# An antibody Fv against a Liquorilactobacillus PTS EIIA type-2 domain-containing protein

Target sequence: MKKIILWEPSFTVLNKASLLEAITDYLVKHGLIKDQKEAIIAINKREILGSTLIAPNLAIPHLKSYAIREAALIFVKLQNTLTDWQKDSQVERFIFTIVPEKCPVADLKMLKYFYIKLADDKKMEIFSHGSQKEIQKIL

Starting Fv, numbered sequentially along each chain: VH: EVQLVQSGAEVKKPGESLKISCKGSGYAFDYYNIGWVRQMPGKGLEWMGFIHPLDSNTNYAPSFQGQVTISADKSISTAYLQWSSLKASDTAMYYCARGLLKFKGGYLGSWGQGTLVTVSS VL: DIQMTQSPSSLSASVGDRVTITCRASQSIIFYLAWYQQKPGKAPKLLIYAADYLESGVPSRFSGSGSGTDFTLTISSLQPEDFATYYCQQSYDYTSTFGQGTKVEIK

Here is the predicted structure of the unmutated complex.
């Protein structure tokens, strides 16, 4: 499973739609997803089912789709907050979790350990407020 | 430290309404699911459903859909379980619990002490 | 709903025995399984989550294994304080489900 950190990337991100376009474009160019449009549809379908916010400033958008070539965790720290990710939210940190329909056992194991880190208060503090180096150590 | 404190035991008659509470403290209440679990006398654990307090997203197990209402008031860090008309078969212990993962139900890491509800003629 | 079937429904064992309890899911739940201990008159306590990860403060004699549909809770050396009922729970779906429970009695 690939682990990627996009720290204050030079994307033109004004809102949720432009963030999803920028991230999925990056993922297509790096061979992680097949189809940008299908990935955006799948993320939006998941967000309708319930909030992926795990802290005031941090969301974990996730999807399982045939559009995914390879499992990955993508941590994104934006320069500016988004106010339209969810009603009444201000989010600048994202952990995108992408999983192919047929996911290798080794990648499923790494995903399990990532979820275990979310249950740890110290690691959640790092995800929410930590530096790029601190994120690199625990992601 | 994570604490969930439930309202006290209730003795009710069939047809009466009831709302029991679960107050969370020691964590960011809005961002974690609160699940409700029923345990009838001498029986096992039954998942009733959960609420995500941040957005009030609520999910019910099929056997409890339309039978109870799960709600939350973020301003006082409190979740609720409510019946509009109790039945004798609602006699049980009711637990609230905080999910460790707020997606897909979640593992129940911290539990309230339970609220005993007795419904008898 | 994903059905969770525990085996056995009850067992008796001596202090020091190795105890195993199994849980079978009606479909794959990958690793989204938890184990709980409940003593009479008390709220349940989380022992293990994510199939094999021990909750903080839980004694190391408890362990979990399995993936997919078949899962096992093991107590390597049963202690008097382990007299309790044990439940598995899947958290793969939005509608979670519990196994029916396994009562462990000390001889």
């Amino acid at each position: 499973m690939k682990k990627i950190i996009l720290w204050e990337p030079s994307f033109t991100v004004l809102n949720k739609a432009s963030l999803l376009e920028a991230i999925t474009d990056y993922l297509v160019k790096h061979g992680l997803i097949k189809d940008q449009k299908e990935a955006i549809i799948a993320i939006n379908k998941r967000e309708i089912l319930g909030s992926t916010l795990i802290a005031p400033n941090l969301a974990i958008p996730h999807l399982k789709s045939y559009a995914i070539r390879e499992a990955a965790l993508i941590f994104v720290k934006l320069q500016n907050t988004l106010t339209d990710w969810q009603k009444d939210s201000q989010v600048e940190r994202f952990i995108f979790t992408i999983v192919p329909e047929k996911c290798p056992v080794a990648d499923l194991k790494m995903l399990k350990y990532f979820y275990i880190k979310l249950a740890d208060d110290k690691k959640m503090e790092i995800f929410s407020h930590g530096s790029q180096k601190e994120i690199q150590k625990i992601l | 430290e994570v604490q969930l404190v439930q309202s006290g035991a209730e003795v009710k008659k069939p047809g009466e309404s009831l709302k029991i509470s679960c107050k969370g403290s020691g964590y960011a209440f809005d961002y974690y699911n609160i699940g409700w679990v029923r345990q009838m006398p001498g029986k096992g654990l039954e998942w009733m459903g959960f609420i995500h307090p941040l957005d009030s997203n609520t999910n019910y197990a099929p056997s409890f859909q339309g039978q109870v209402t799960i709600s939350a008031d973020k301003s006082i860090s409190t979740a609720y379980l409510q019946w509009s008309s109790l039945k004798a078969s609602d006699t049980a212990m009711y637990y609230c619990a905080r999910g460790l993962l707020k997606f897909k139900g979640g593992y129940l890491g911290s539990w309230g002490q339970g609220t005993l509800v007795t419904v008898s003629s | 709903d994903i059905q969770m079937t525990q085996s056995p429904s009850s067992l008796s064992a001596s202090v020091g025995d190795r105890v195993t309890i199994t849980c079978r899911a009606s479909q794959s739940i990958i690793f989204y399984l938890a184990w709980y201990q409940q003593k009479p008159g008390k709220a349940p306590k989380l022992l293990i989550y994510a199939a094999d990860y021990l909750e903080s403060g839980v004694p190391s004699r408890f362990s979990g294994s399995g993936s997919g549909t078949d899962f096992t809770l093991t107590i390597s050396s049963l202690q008097p304080e382990d007299f309790a009922t044990y439940y598995c729970q899947q958290s793969y779906d939005y509608t979670s489900t519990f196994g029916q429970g396994t009562k462990v009695e000390i001889k």

All structures were computed, and whether a change strengthened, weakened or preserved binding was likewise predicted rather than measured.

## Round 1

Glutamine in place of heavy Tyr31, serine in place of heavy Asp55 and glycine in place of light Tyr53 appeared in the model to impair binding severely. No reliable pose emerged. Heavy Tyr31 had covered target Leu53 through Pro56, heavy Asp55 had hydrogen-bonded to the backbone of target Ser51, and light Tyr53 had rested on target Ile116. Removing two rings and a carboxylate probably stripped away too much support.

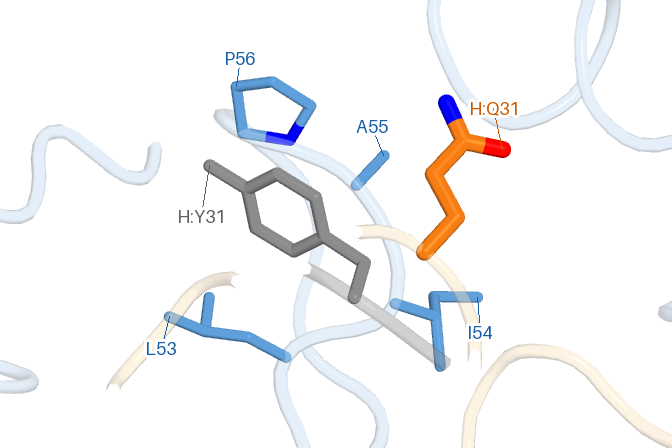
Glutamine (orange) in place of heavy Tyr31 (gray), with target Leu53, Ile54, Ala55 and Pro56 (blue). Dashes in these pictures mark polar contacts in a single prediction; some don't hold up in repeat predictions, and the text doesn't count them.

## Round 2

A variant with alanine in place of heavy Lys102, leucine in place of light Phe31 and serine in place of light Ala50 was predicted to bind worse than the working design, still the starting Fv. Heavy Ala102 kept the contact with target Ile54, but light Leu31 lost the phenyl ring's hold on target Leu108 and Lys112. Light Ser50 gained a backbone hydrogen bond to target Lys112 while leaving Ile116. The lost nonpolar packing may have outweighed that bond.

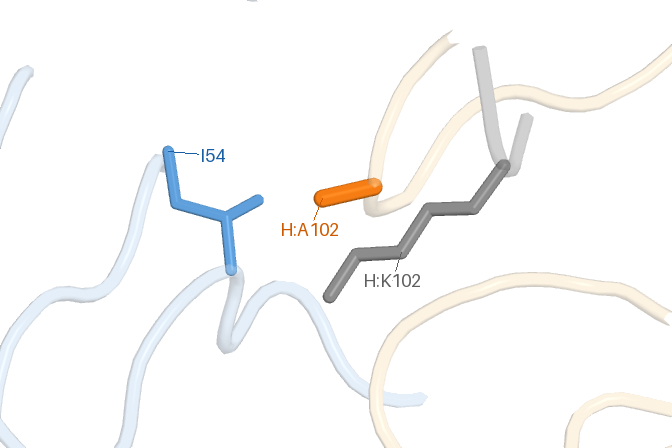
Alanine in place of heavy Lys102 beside target Ile54, with the old binder overlaid on the new pose.

## Round 3

Once tyrosine was introduced in place of heavy His52, alanine in place of heavy Leu101 and leucine in place of heavy Lys104, the predicted interaction strengthened. Where histidine had only grazed the target, heavy Tyr52 packed against Ser51 and hydrogen-bonded to the Leu53 backbone. Heavy Leu104 reached target Tyr115 and Ile116, a hydrophobic helical surface the lysine had left unused. Heavy Ala101 lay against target Leu118, whereas the leucine had met Tyr115. All three substitutions entered the working design.

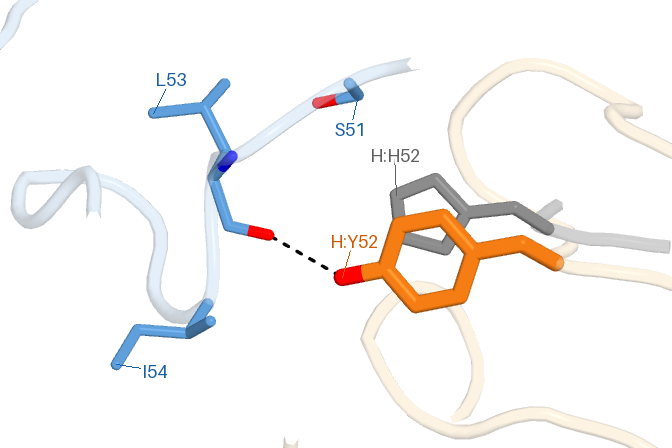
Tyrosine in place of heavy His52, with target Ser51, Leu53 and Ile54.

## Round 4

Arginine in place of heavy Asn57, isoleucine in place of heavy Phe103 and glutamate in place of heavy Leu104 were together likely to be very detrimental to binding. The pose shifted. Heavy Arg57 gave up a hydrogen bond to the target Leu49 backbone and approached the like-charged target Arg46. Heavy Ile103 kept target Ile60 but lost His62, Tyr115 and Leu118, while heavy Glu104 lost target Ile116. Both new charges seemed poorly placed.

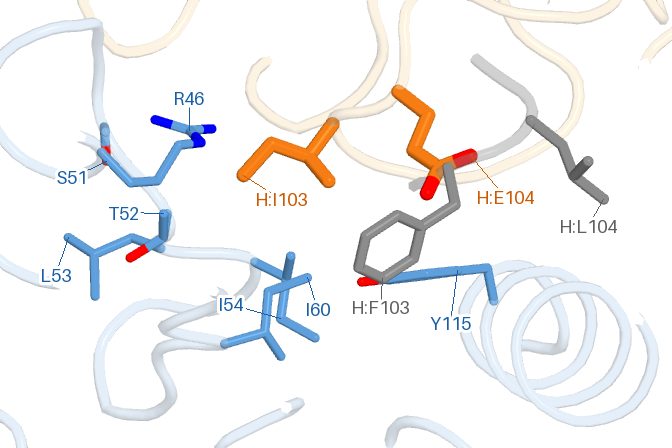
Isoleucine in place of heavy Phe103 and glutamate in place of heavy Leu104 near target Ile54, Ile60 and Tyr115, with the old binder overlaid on the new pose.

## Round 5

Lysine in place of heavy Leu54, tyrosine in place of heavy Leu100 and tryptophan in place of light Tyr32 amounted to a probable large impairment. The new rings at heavy 100 and light 32 packed on target Ala119 and Tyr115, respectively. However, heavy Lys54 only brushed target Leu53, where leucine had fitted snugly, and heavy Phe103 and Leu104 slipped off target Leu118 and Ile116. The added bulk may have displaced better contacts.

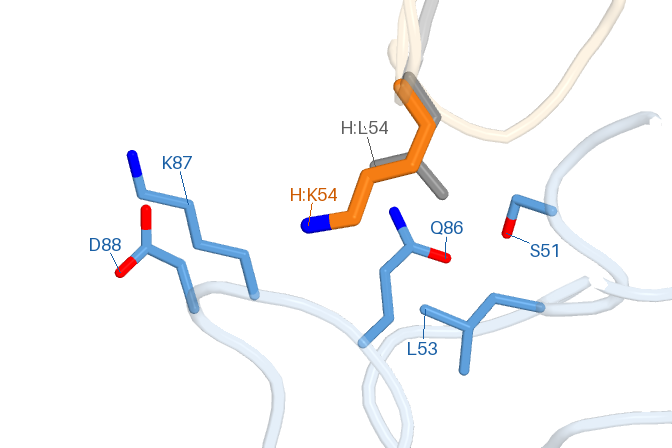
Lysine in place of heavy Leu54, with target Leu53, Gln86, Lys87 and Asp88.

## Round 6

With threonine in place of heavy Asp55, leucine in place of light Tyr32 and tryptophan in place of light Tyr53, the variant was expected to bind far more weakly than the working design. As in round 1, which also replaced heavy Asp55 and light Tyr53, no dependable pose was found. Their contacts with target Ser51 and Ile116 were likelier casualties than the faint one between light Tyr32 and target Tyr115.

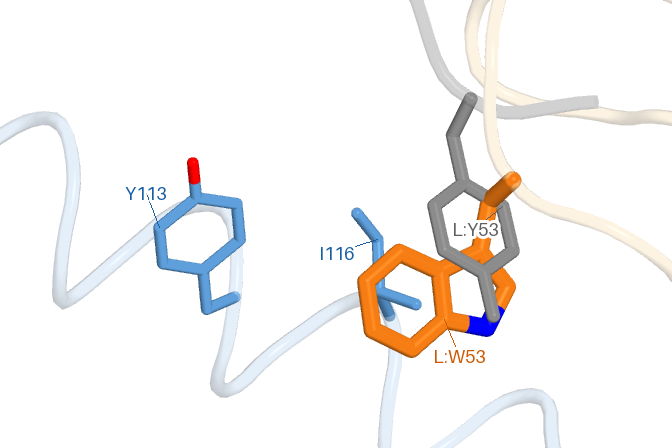
Tryptophan in place of light Tyr53, with target Tyr113 and Ile116.

## Round 7

Modeled next were aspartate in place of heavy Tyr31, leucine in place of heavy Phe103 and asparagine in place of light Tyr94, which appeared to impair binding greatly. The pose was too uncertain to interpret. Light Tyr94 had made no lasting contact, so suspicion fell on the heavy chain, where a small charged side chain seemed ill suited to the nonpolar target stretch from Leu53 to Pro56.

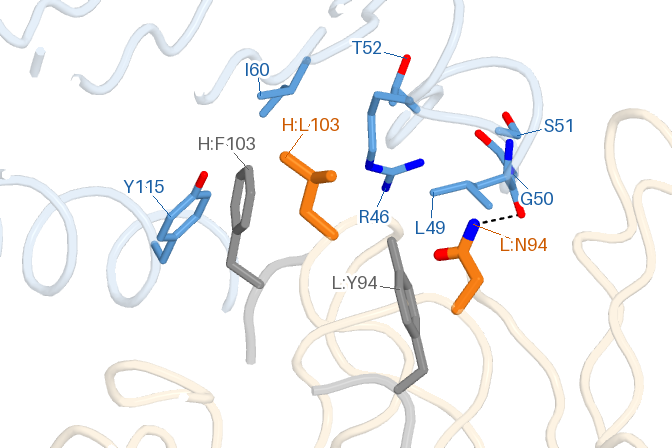
Leucine in place of heavy Phe103 and asparagine in place of light Tyr94, with target Arg46, Ile60 and Tyr115.

## Round 8

Isoleucine in place of heavy Leu54, leucine in place of heavy Phe103 and tyrosine in place of light Asp52 gave a variant whose computed binding was judged far worse. It too lacked a credible pose. Both heavy substitutions stayed hydrophobic, whereas the neutral tyrosine could not reproduce the salt bridge from light Asp52 to target Lys112. That loss was a plausible cause, though heavy Leu103 was shared with round 7.

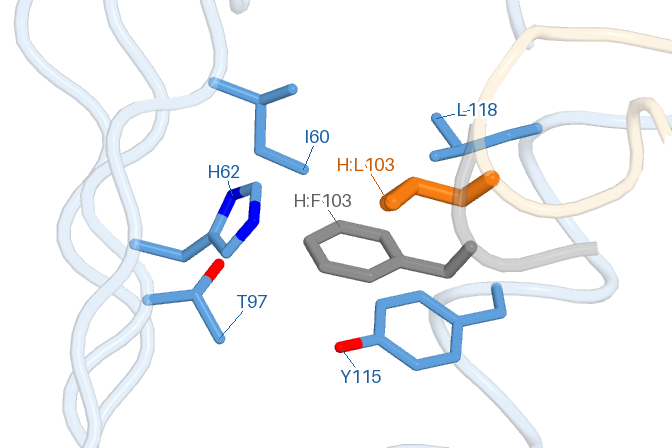
Leucine in place of heavy Phe103, with target Ile60, His62, Tyr115 and Leu118.

## Round 9

With asparagine in place of heavy Lys102 and glycine in place of light Tyr49, the modeled interaction weakened sharply. Asparagine removed a positive charge near target Arg46, but also lost the lysine's hydrogen bond to the target Ser51 backbone and its packing on Ile54. Light Tyr49 had only skimmed target Ile116 and Ala119, yet may have braced the interface. The pose moved and heavy Asn57 lost its hydrogen bond; a new salt bridge from heavy Arg98 to target Asp121 apparently did not compensate.

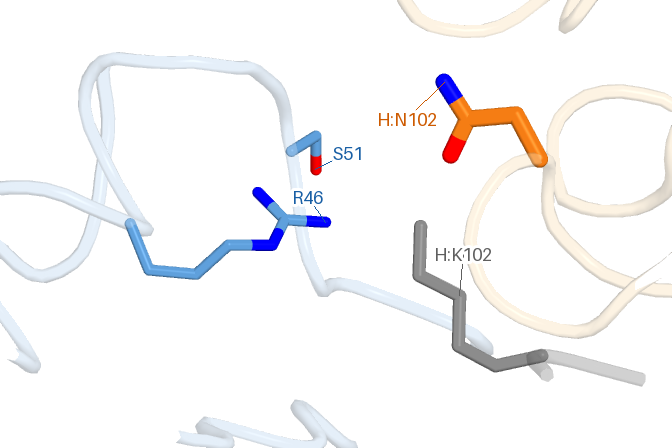
Asparagine in place of heavy Lys102 near target Arg46 and Ser51, with the old binder overlaid on the new pose.

## Round 10

Valine in place of heavy Leu54 and proline in place of heavy Phe103 were likely beneficial for binding, and both were carried forward. Valine still packed on target Leu53. Proline kept target Ile60 and Tyr115 but gave up His62 and Leu118, while light Tyr94 gained a hydrogen bond to target Arg46. The contacts alone hardly explained the gain; proline may have stiffened CDR-H3 in a useful shape.

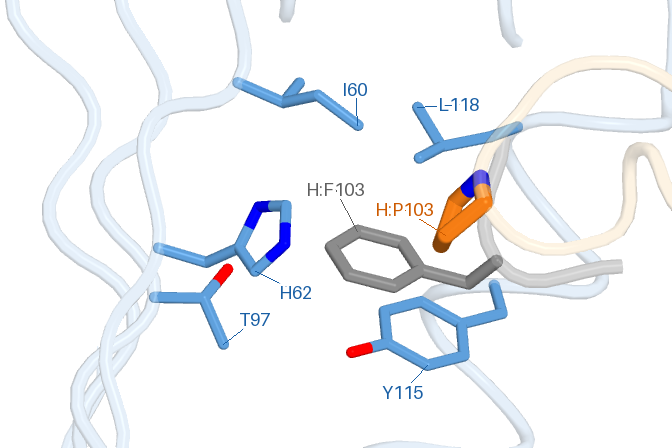
Proline in place of heavy Phe103, with target Ile60, His62, Tyr115 and Leu118.

## Round 11

Glutamate in place of heavy Pro103 and aspartate in place of light Glu55 brought a probable impairment. Light 55 stayed clear of the target either way. Heavy Glu103 touched target Leu118 as well as Ile60 and Tyr115, but burying a carboxylate among these side chains and freeing the loop's backbone could both have been costly.

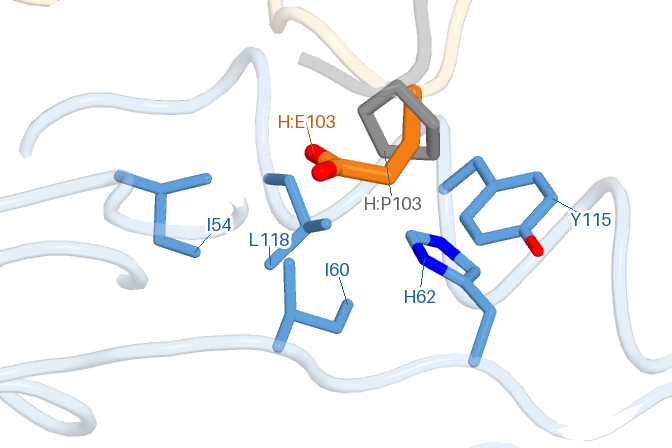
Glutamate in place of heavy Pro103, with target Ile60, His62, Tyr115 and Leu118.

## Round 12

Given leucine in place of heavy Val54, isoleucine in place of heavy Thr58 and arginine in place of heavy Lys102, the variant and the working design were predicted to bind about equally. Heavy Leu54 packed on target Leu53 as valine had, and heavy 58 remained outside the interface. Heavy Arg102 kept a positive charge near target Arg46 but lost the hydrogen bond to Ser51, apparently at little net cost. The working design stood.

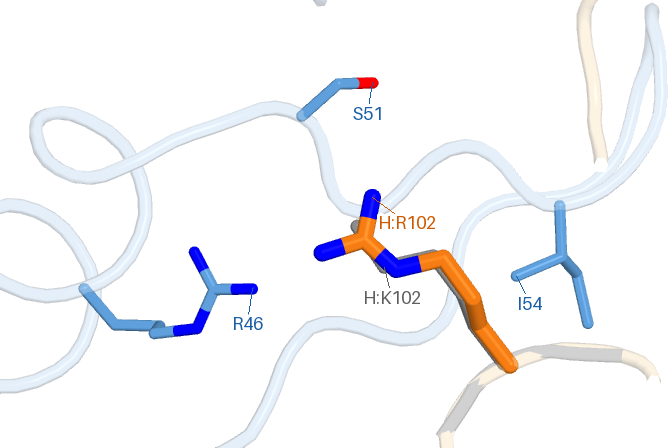
Arginine in place of heavy Lys102, with target Arg46, Ser51 and Ile54.

## Round 13

In the model, threonine in place of heavy Asn57 and methionine in place of heavy Leu104 appeared to impair binding. Methionine covered target Tyr115 and Ile116 as leucine had. The shorter threonine lost the hydrogen bond to the target Leu49 backbone, and light Tyr94 lost its bond to target Arg46. As in round 4, heavy 57 was a likely contributor.

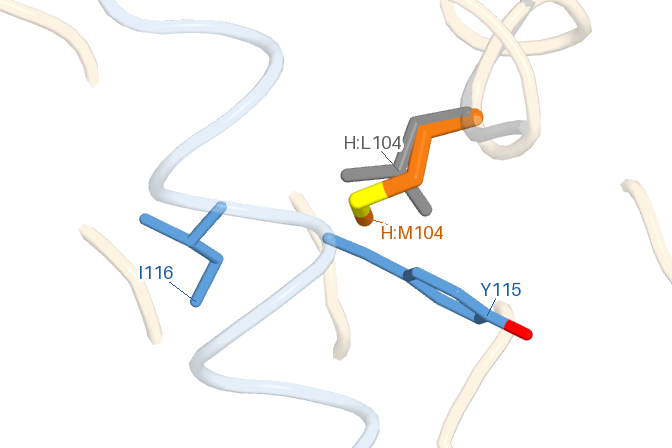
Methionine in place of heavy Leu104, with target Tyr115 and Ile116.

## Round 14

The variant with aspartate in place of heavy Ala28, lysine in place of heavy Tyr32 and leucine in place of heavy Val54 was predicted to bind better, and became the working design. The contacts offered little explanation. Heavy Asp28 just reached target Pro56, heavy Lys32 dropped a marginal contact with target Asp121, and heavy Leu54 again packed on target Leu53.

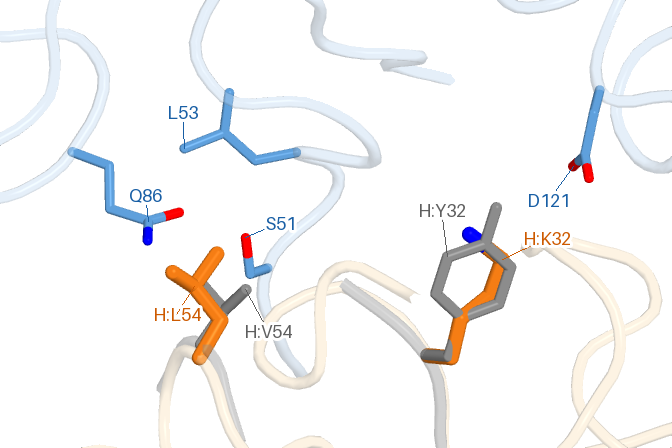
Leucine in place of heavy Val54 and lysine in place of heavy Tyr32, with target Leu53 and Asp121.

## Round 15

Once tryptophan was put in place of heavy Leu54 and asparagine in place of heavy Asp55, the predicted interaction weakened greatly. The indole extended beyond target Leu53 to Asp88 and Ser89, but heavy Asn55 and Asn57 failed to hold the hydrogen bonds to the target Ser51 and Leu49 backbones. Either the bulk or the lost carboxylate could have unseated CDR-H2.

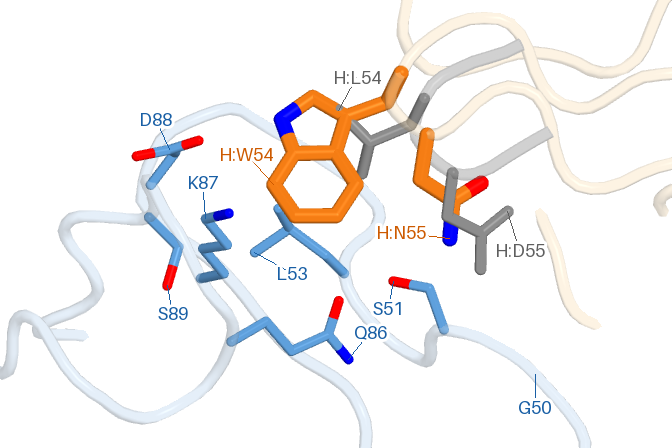
Tryptophan in place of heavy Leu54 and asparagine in place of heavy Asp55, with target Ser51, Leu53, Asp88 and Ser89.

## What the target wants from a binder

The best design came from round 14 and was predicted to bind far better than the start, with a confidently modeled interface. It differed by heavy Asp28, Lys32, Tyr52, Ala101, Pro103 and Leu104.

Final sequence: VH: EVQLVQSGAEVKKPGESLKISCKGSGYDFDYKNIGWVRQMPGKGLEWMGFIYPLDSNTNYAPSFQGQVTISADKSISTAYLQWSSLKASDTAMYYCARGLAKPLGGYLGSWGQGTLVTVSS VL: DIQMTQSPSSLSASVGDRVTITCRASQSIIFYLAWYQQKPGKAPKLLIYAADYLESGVPSRFSGSGSGTDFTLTISSLQPEDFATYYCQQSYDYTSTFGQGTKVEIK

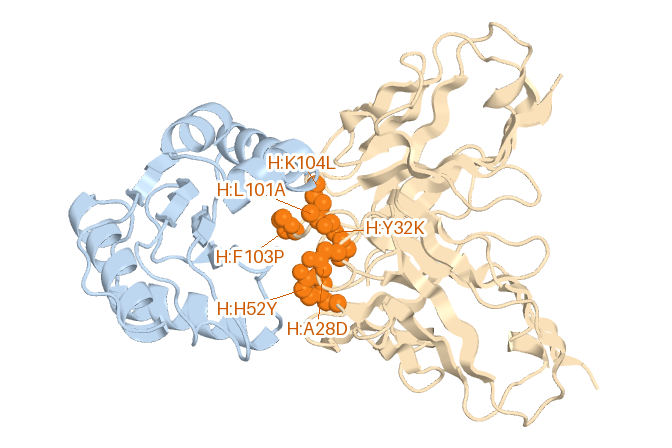
The final complex, with the target pale blue, the binder pale orange and side chains differing from the start as orange spheres.

Because substitutions came in groups, individual preferences remained inferences. Along the target stretch from Leu49 to Pro56, the predictions favored backbone hydrogen bonds from heavy Tyr52, Asp55 and Asn57, with lysine, or perhaps arginine, at heavy 102. They also favored an aromatic ring at heavy 31 and a modest aliphatic side chain, leucine or valine, at heavy 54.

On the target helical surface from Lys112 to Ala119, they favored nonpolar packing by heavy Leu100, Pro103 and Leu104 and light Phe31, Tyr49, Ala50 and Tyr53, with light Asp52 pairing with target Lys112.

They disfavored variants that put glutamate at heavy 103 or 104, put lysine or tryptophan at heavy 54, replaced heavy Asp55 or Asn57, or removed the light chain's contacting rings. New contacts generally did not pay when established ones were lost to make them.